The target is a replicative DNA helicase from Bacillaceae.

Target sequence: MTSKLFNQEAEQAVLGAILVEGSLIHECTLLPMHFSPGSHQLIFQAMRGVGGSRQEVDIVSVTTKLGDLLGQVGGLNYLCDLADTVPTTANFTFYEGSI

Starting nanobody binder, numbered sequentially along the chain: EVQLVESGGGLVQPGGSLRLSCAASDYPFNIALMGWYRQAPGKGREFVAAILSSGSTIYADSVKGRFTISRDNSKNTVYLQMNSLRAEDTAVYYCAAVKEENFGEVYWGQGTQVTVSS

Predicted complex (target, then binder):
Amino acid sequence: MTSKLFNQEAEQAVLGAILVEGSLIHECTLLPMHFSPGSHQLIFQAMRGVGGSRQEVDIVSVTTKLGDLLGQVGGLNYLCDLADTVPTTANFTFYEGSI
Amino acid sequence: EVQLVESGGGLVQPGGSLRLSCAASDYPFNIALMGWYRQAPGKGREFVAAILSSGSTIYADSVKGRFTISRDNSKNTVYLQMNSLRAEDTAVYYCAAVKEENFGEVYWGQGTQVTVSS
């Protein structure tokens, strides 16, 4: 199971959609292990942590949750890049299904 | 400690425009992100928009295409241009900032009221 191909575009779309519409974290059925190892898993884990505390998931709350790990995931600029990859959140279920 | 002072709120008709400003009092310090949140009566606080020190911007899906965030780095000031305002945009708008040396802490303003009503 260690050689599974990952769909980076779908992963970025899922993460970006949650950043611009934080309530989607509660509709998401994915687990961190479904994402590529490294930055995407860390970002998704932060989103779950924020959502589990009933805080709104957005770029600020994810940034503060990541704290010292922010640099490992590409910093604030990468989080903004993720948000920019999503033209609309209406296709969230399609992107989620592609992971 | 950084103080954030919002201004520019008011009463406006649907379809109208307002420009909010948020000035940070403590210069020079490194603000990694400045942004706007809003809270309507009986609802939780909602993310609106943010701008990074790099100039990169992020918007909530509900405001894309209508709101534009910008900043003047020489004054540590961020602006929110709100166009095509709707009744659902009625809220208290709060400025937020995150400093580069402490990503774990968010600084908040006291808020400015925006009311969209015919």
């Amino acid at each position: 199971m260690t050689s599974k191909l990952f769909n980076q575009e779908a992963e970025q779309a899922v993460l970006g959609a949650i950043l611009v519409e934080g309530s989607l974290i509660h509709e998401c059925t994915l687990l961190p292990m479904h994402f590529s190892p490294g930055s995407h898993q860390l970002i998704f884990q932060a989103m779950r942590g924020v959502g589990g505390s009933r805080q709104e998931v957005d770029i600020v709350s994810v940034t503060t949750k990541l704290g010292d790990l922010l640099g490992q995931v590409g910093g604030l600029n990468y989080l903004c890049d993720l948000a920019d990859t999503v033209p609309t959140t209406a296709n969230f279920t399609f992107y989620e299904g592609s992971i | 400690e950084v103080q954030l002072v919002e201004s520019g709120g008011g009463l406006v008709q649907p379809g109208g425009s307002l420009r909010l400003s948020c000035a940070a009092s403590d210069y020079p310090f490194n603000i990694a992100l400045m942004g706007w949140y809003r809270q309507a009566p009986g609802k939780g606080r909602e993310f609106v928009a943010a701008i990074l020190s790099s100039g990169s911007t992020i918007y909530a899906d509900s405001v894309k295409g209508r709101f534009t965030i910008s900043r003047d780095n020489s004054k540590n000031t961020v602006y929110l241009q709100m166009n095509s305002l709707r009744a659902e945009d009625t809220a208290v708008y709060y400025c937020a900032a995150v400093k580069e040396e402490n990503f774990g802490e968010v600084y908040w303003g006291q808020g400015t009221q925006v009311t969209v009503s015919s």

All structures and outcomes here are computed predictions, not experimental measurements.

The first mutant swaps binder Ala32 to Leu in CDR1 and Tyr59 to Phe in CDR2. On this prediction, the pair would make binding weaker than in the starting design, which remains the baseline. Leu32 rests against target Leu76, which alanine only grazes, and position 59 stays at the edge of target Val20. Binder Phe103, however, loses contact with target Thr63, so the added bulk may shift the fit.

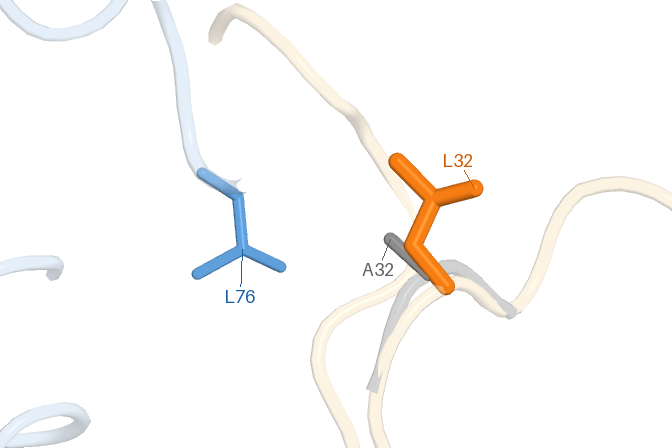
Ala32 to Leu beside target Leu76, with the old binder overlaid on the new pose (old side chain gray, new orange, target residues blue). Each close-up shows one of several predicted models, with close polar atoms joined by dashes; a bond that most other predictions lack is treated as absent in the text.

Swapping Val98 to Ile and Gly104 to Arg, both in CDR3, appears beneficial to predicted binding, and this mutant becomes the baseline. Val98 hardly reaches target Val60, whereas Ile98 packs against both Val60 and Thr63. Gly104 skims target Thr64, and Arg104 extends that light contact to Gly67 and Asp68. Fuller nonpolar packing and a positive charge near an aspartate could each help, but their effects are not separated.

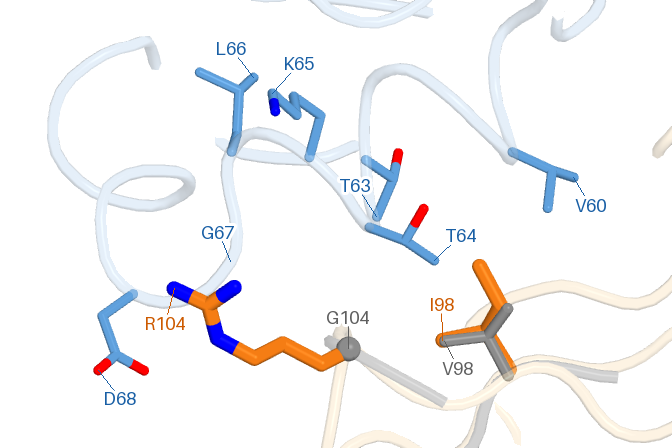
Val98 to Ile and Gly104 to Arg, with target Val60, Thr63, Thr64, Gly67 and Asp68.

With Leu33 to Ile in CDR1, modelled binding is impaired, and leucine is kept. Both isomers contact target Val60 and Leu76, and isoleucine adds Thr63, but binder Leu52 loses its contact with target Asn77. Branching closer to the backbone may disturb how CDR1 and CDR2 sit together on the target.

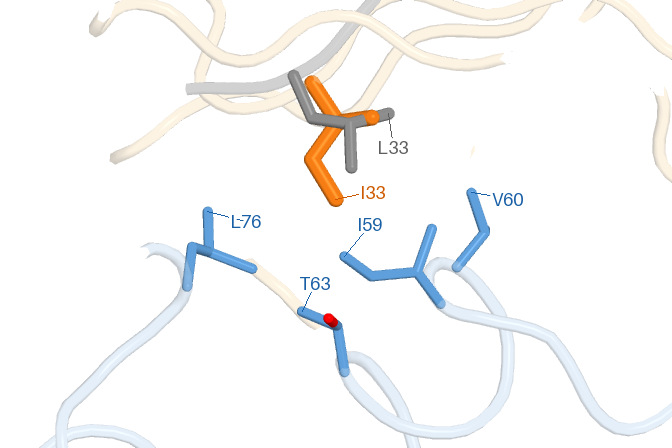
Leu33 to Ile among target Ile59, Val60, Thr63 and Leu76.

When Glu105 to Asp is introduced in CDR3, predicted affinity holds about level, and the baseline is retained. Neither residue makes a lasting contact with the target, which probably explains why shortening the side chain while keeping its charge matters little.

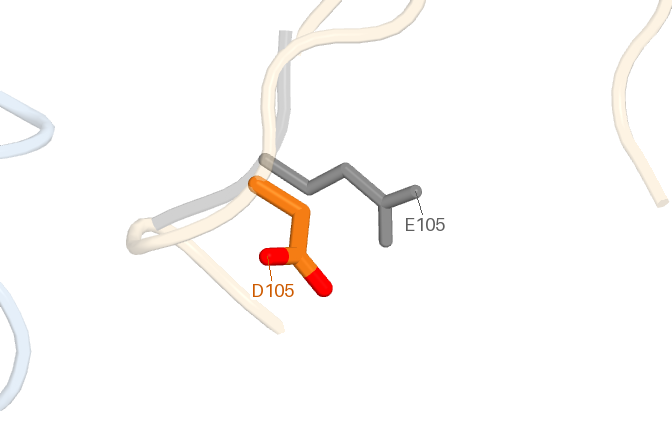
Glu105 to Asp, with no target residue near enough to draw.

The mutant combining Leu33 to Asp with Ser54 to Ile in CDR2 is predicted to bind far more loosely than the baseline and is dropped. It has no reliable placement on the target. In the baseline, Leu33 lies against target Val60 and Leu76, a poor environment for a charge, while Ser54 forms a hydrogen bond to target Asn77 that an isoleucine side chain cannot. Either change could be responsible.

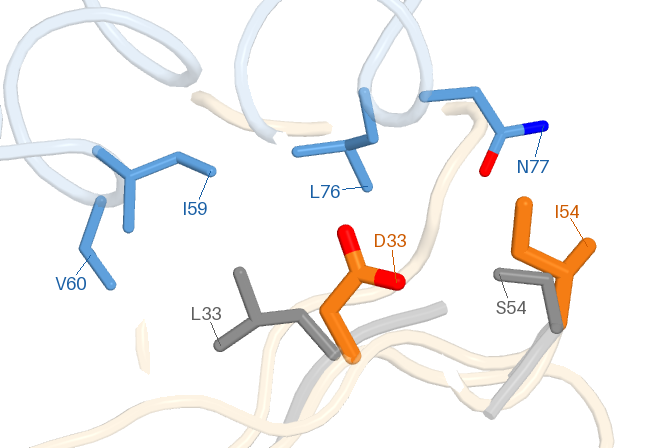
Leu33 to Asp and Ser54 to Ile, overlaid on the baseline pose with target Ile59, Val60, Leu76 and Asn77.

On this prediction, Leu33 to Tyr together with Tyr59 to Gln would make binding much weaker, so neither is kept. The binding position becomes uncertain. A large aromatic ring may not fit where Leu33 meets target Val60 and Leu76. Tyr59 only brushes target Val20, although its replacement could also contribute.

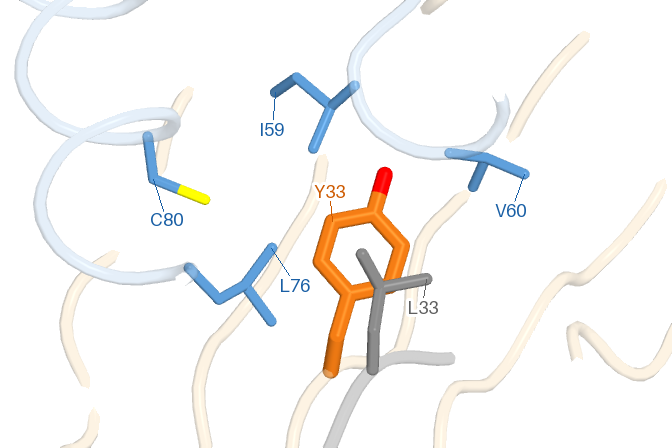
Leu33 to Tyr with target Ile59, Val60, Leu76 and Cys80.

The CDR2 swaps Ala50 to Val and Leu52 to Met appear strongly detrimental to computed binding and are discarded. Val50 packs against target Ile59, which alanine scarcely touches. Met52 also reaches Ile59 and keeps Cys80, but gives up leucine's contacts with target Leu76 and Asn77. Elsewhere, binder Phe47 leaves target Ile59, and two hydrogen bonds disappear: binder Ser54 to target Asn77, and the backbone bond from binder Asp61 to target Val20. Crowding around Ile59 may be displacing the binder.

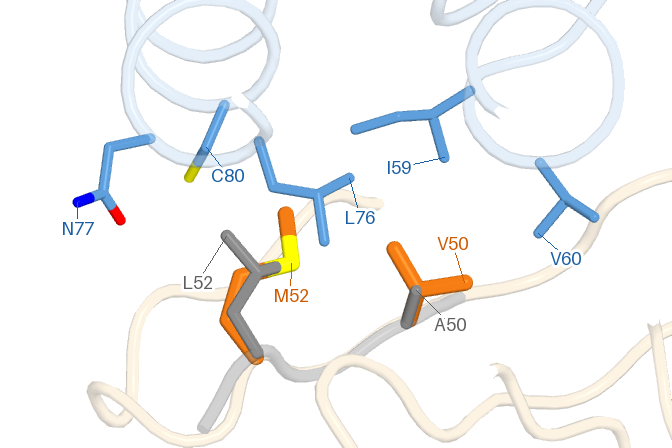
Ala50 to Val and Leu52 to Met, with target Ile59, Val60, Leu76, Asn77 and Cys80.

Predicted binding is severely impaired in the mutant carrying Leu33 to Asp and Ile98 back to Val, and the baseline stands. No dependable pose emerges. Both swaps remove nonpolar bulk around target Val60, which Leu33 and Ile98 share. Because the starting design docks with Val98, the aspartate is the likelier cause.

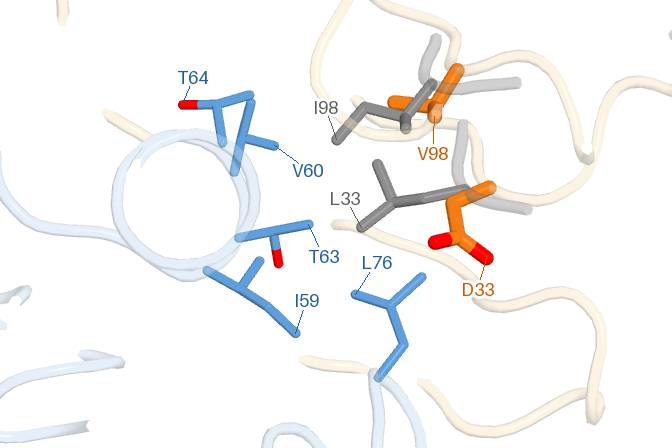
Leu33 to Asp and Ile98 to Val, overlaid on the baseline pose with target Ile59, Val60, Thr63 and Leu76.

When Ile58 to Phe in CDR2 and Glu105 to Thr are introduced together, modelled affinity falls sharply, and both are rejected. The mutant cannot be placed with confidence. Binder Ile58 nestles among target Val20, Ile59, Cys80 and Ala83, where a rigid ring may be too large. Glu105 has no steady partner, so suspicion falls mainly on position 58, though the swaps are not tested apart.

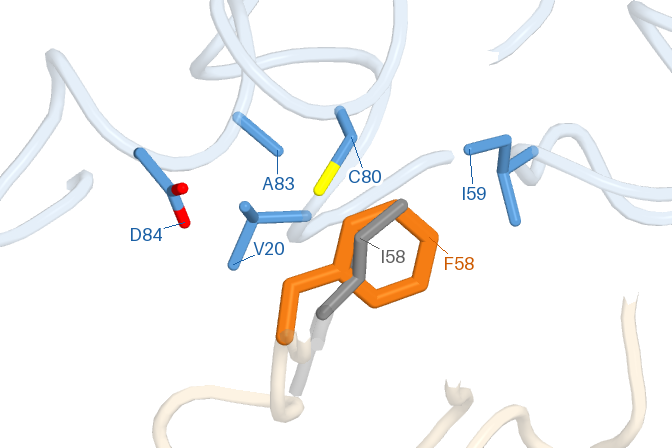
Ile58 to Phe among target Val20, Ile59, Cys80, Ala83 and Asp84.

Ile58 to Leu alone gives a mutant predicted to bind more loosely than the baseline, so isoleucine stays. Leucine retains target Ile59, Cys80 and Ala83 but loses Val20. The two side chains are equal in size and similarly hydrophobic, which suggests that this site is sensitive to shape.

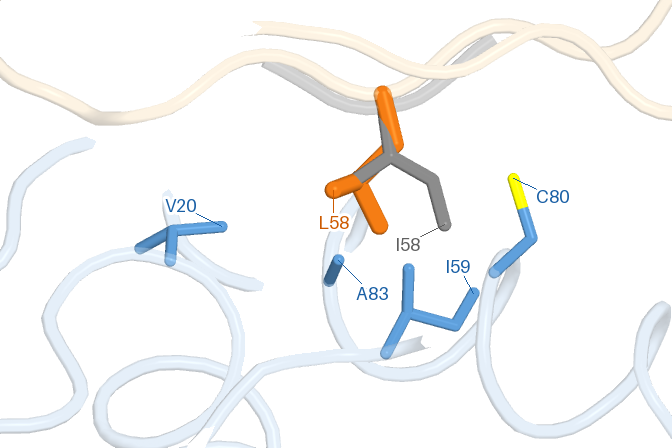
Ile58 to Leu with target Val20, Ile59, Cys80 and Ala83.

On this prediction, Val106 to Ile in CDR3 would make binding much weaker, and it is not adopted. Isoleucine preserves valine's contact with target Val60 and adds Thr64. The contacts do not explain so large a loss.

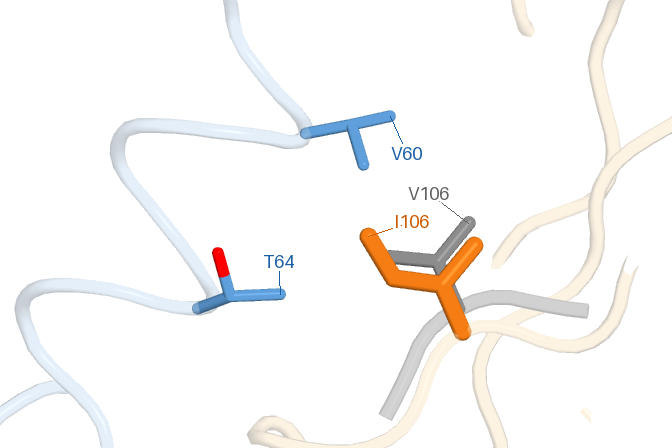
Val106 to Ile beside target Val60 and Thr64.

Ala32 to Tyr with Arg104 to Asn appears highly detrimental to predicted binding, leaving the baseline in place. The pose is unresolved. Tyrosine adds a large ring where Ala32 just meets target Leu76, and asparagine removes the positive charge near target Asp68. The starting design docks without Arg104, which points tentatively to bulk at position 32.

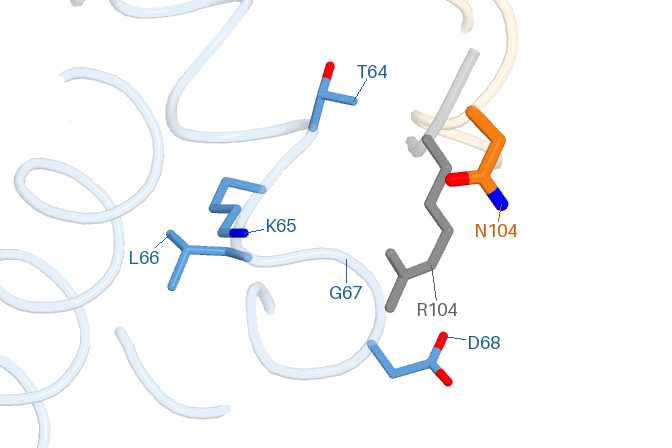
Arg104 to Asn near target Thr64, Gly67 and Asp68.

Combining Leu33 to Ile with Ile58 to Leu leaves modelled binding greatly impaired, and the mutant is set aside. Each swap alone is unfavorable but still gives a defined complex; together they do not. Altering the fit at both target Val60 and Val20 may be more than the interface can absorb.

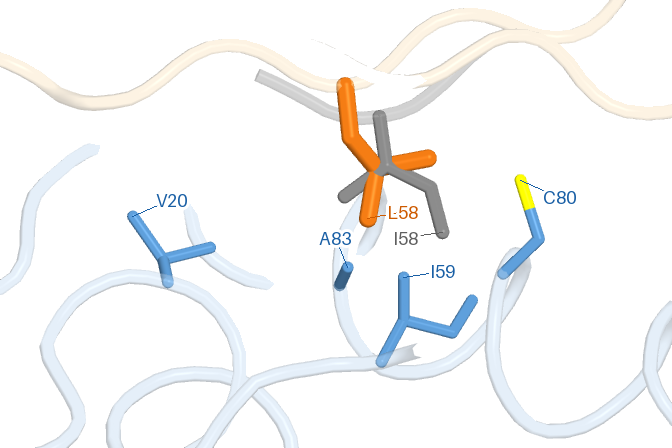
Ile58 to Leu, from the double mutant, with target Val20, Ile59, Cys80 and Ala83.

When Ser56 to Thr and Ile58 to Val enter CDR2, predicted affinity falls, and the baseline is unchanged. Threonine contacts target Cys80 just as serine does. The shorter Val58 keeps target Cys80 and Ala83 but no longer packs against Val20 or Ile59. That lost packing is a plausible cause, although a cost from threonine cannot be excluded.

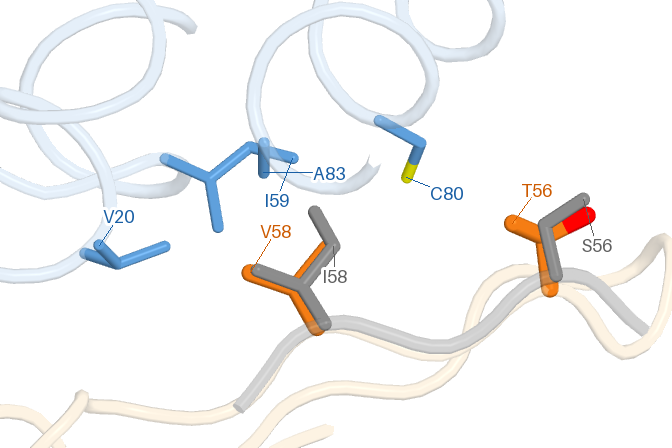
Ser56 to Thr and Ile58 to Val, with target Val20, Ile59, Cys80 and Ala83.

The mutant with Leu33 to Ser and Ser54 to Lys is expected to bind far more loosely than the baseline and is abandoned. It finds no convincing pose. Serine is probably too small and polar to cover target Val60 and Leu76, while a long, charged lysine is unlikely to reproduce Ser54's short hydrogen bond to target Asn77.

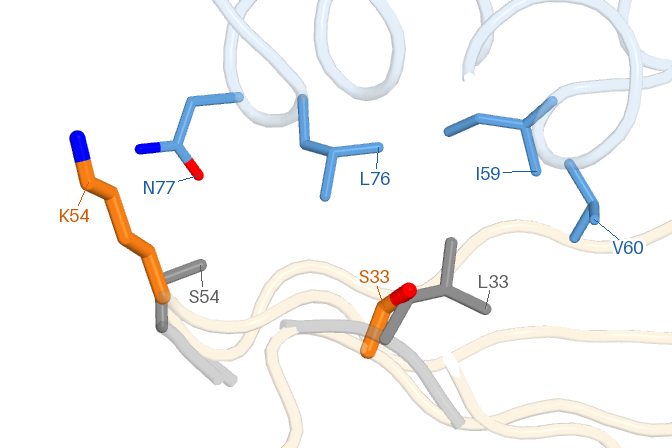
Leu33 to Ser and Ser54 to Lys, overlaid on the baseline pose with target Ile59, Val60, Leu76 and Asn77.

On this prediction, Leu52 to Ile would make binding stronger, and the mutant becomes the baseline. Both residues contact target Leu76, Asn77 and Cys80, so the gain does not come from new partners. Isoleucine's branching may fit this helical surface more closely or steady CDR2.

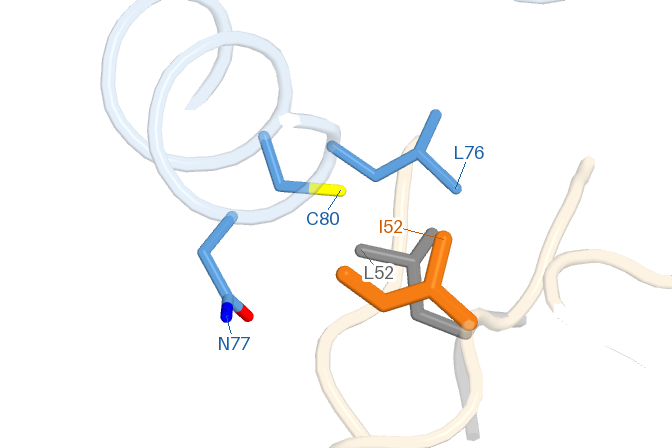
Leu52 to Ile against target Leu76, Asn77 and Cys80.

Ile58 to Val with Phe103 to Leu in CDR3 appears inconsequential for predicted binding and is not carried forward. Val58 again loses target Val20 and Ile59. Leu103 keeps phenylalanine's contact with target Leu70 and trades Thr63 for Gly67. A gain at position 103 could offset a loss at 58, or both effects could be small.

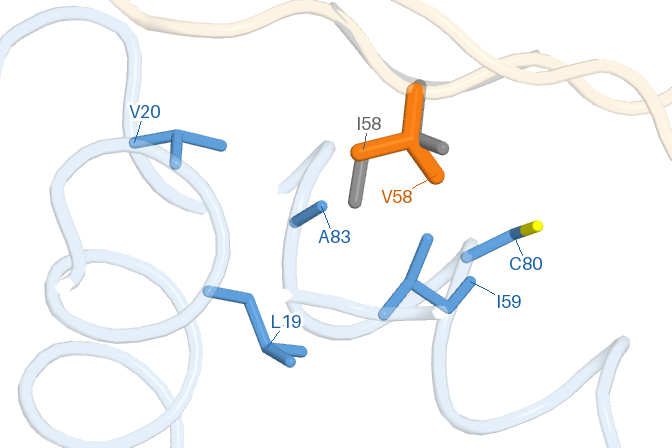
Ile58 to Val with target Leu19, Val20, Ile59, Cys80 and Ala83.

With Ala32 to Trp and Ser56 to Phe, computed binding is heavily impaired, and both small residues are retained. The model cannot settle on a pose. Large rings replace residues that lie close to target Leu76 and Cys80, respectively, and either might hold the surfaces apart.

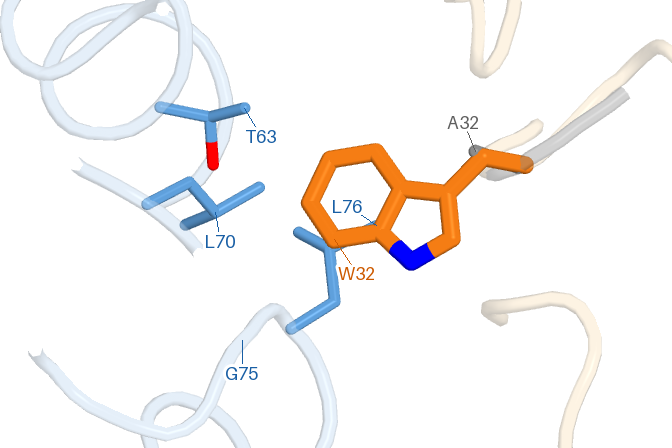
Ala32 to Trp, overlaid on the baseline pose with target Thr63, Leu70, Gly75 and Leu76.

When Tyr59 to Val and Phe103 to Leu are introduced, predicted affinity rises, and both swaps join the baseline. Val59, like tyrosine, only grazes target Val20, and Leu103 keeps target Leu70 while releasing Thr63. New contacts arise elsewhere: binder Ile58 reaches target Leu19, and binder Lys64 gains a hydrogen bond to the backbone of target Pro87. The smaller side chains may let the binder settle closer, though neither can be credited alone.

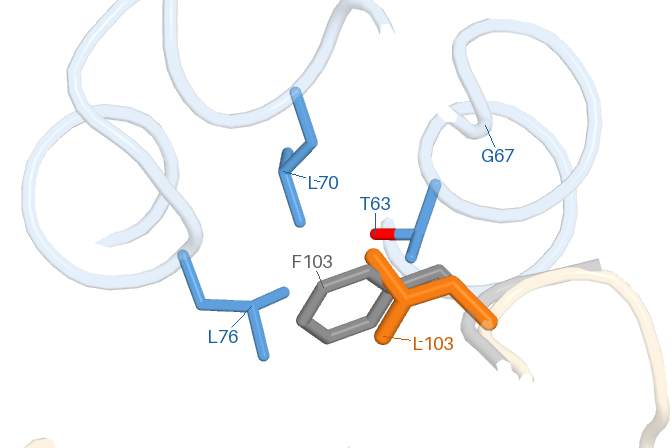
Phe103 to Leu with target Thr63, Gly67, Leu70 and Leu76.

The best design carries Leu52 to Ile, Tyr59 to Val, Val98 to Ile, Phe103 to Leu and Gly104 to Arg. It is predicted to bind far better than the start, with a confidently modelled interface.

Final sequence: EVQLVESGGGLVQPGGSLRLSCAASDYPFNIALMGWYRQAPGKGREFVAAIISSGSTIVADSVKGRFTISRDNSKNTVYLQMNSLRAEDTAVYYCAAIKEENLREVYWGQGTQVTVSS

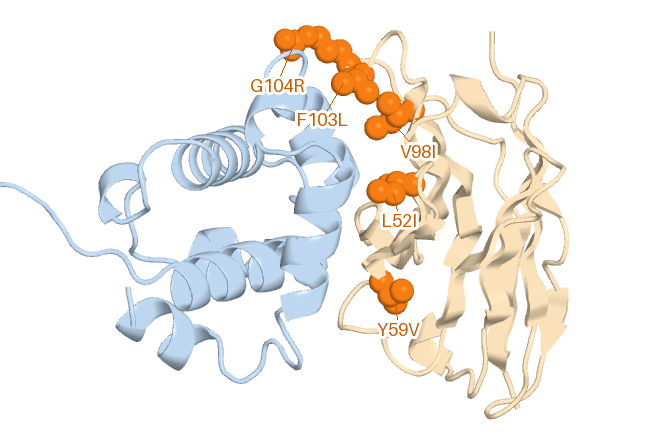
The whole final complex, with the target pale blue, the binder pale orange and side chains that differ from the start as orange spheres.

Against this target, the predictions favor closely fitted aliphatic side chains on a largely nonpolar helical surface. Binder Leu33 covers target Ile59, Val60 and Leu76; Ile52 lies on target Leu76, Asn77 and Cys80; and binder Ile58 sits among target Leu19, Val20, Ile59, Cys80 and Ala83. Isomers are not interchangeable: leucine is preferred at 33, and isoleucine at 52 and 58. In CDR3, Ile98 and Val106 meet target Val60, Leu103 meets Leu70, and Arg104 rests on Gly67. The support for Ile98, Leu103, Arg104 and binder Val59 comes only from paired swaps.

Polar contacts surround this core. Binder Ser54 hydrogen-bonds to target Asn77, and the framework supplies bonds from Tyr37 to target Asp58, from Asp61 to the target Val20 backbone and Thr89, and from Lys64 to the backbone of target Val86 and Pro87. Framework Phe47 packs against target Asp58 and Ile59. These framework residues are never varied, so their importance is inferred from contacts alone.

The predictions argue against isoleucine at binder position 106 and, on evidence from paired swaps, against polar or charged residues at 33, replacing Ser54, and added bulk at 32, 33, 50, 56 or 58. An extra contact is no guarantee of better predicted binding, particularly when it comes at the expense of existing ones.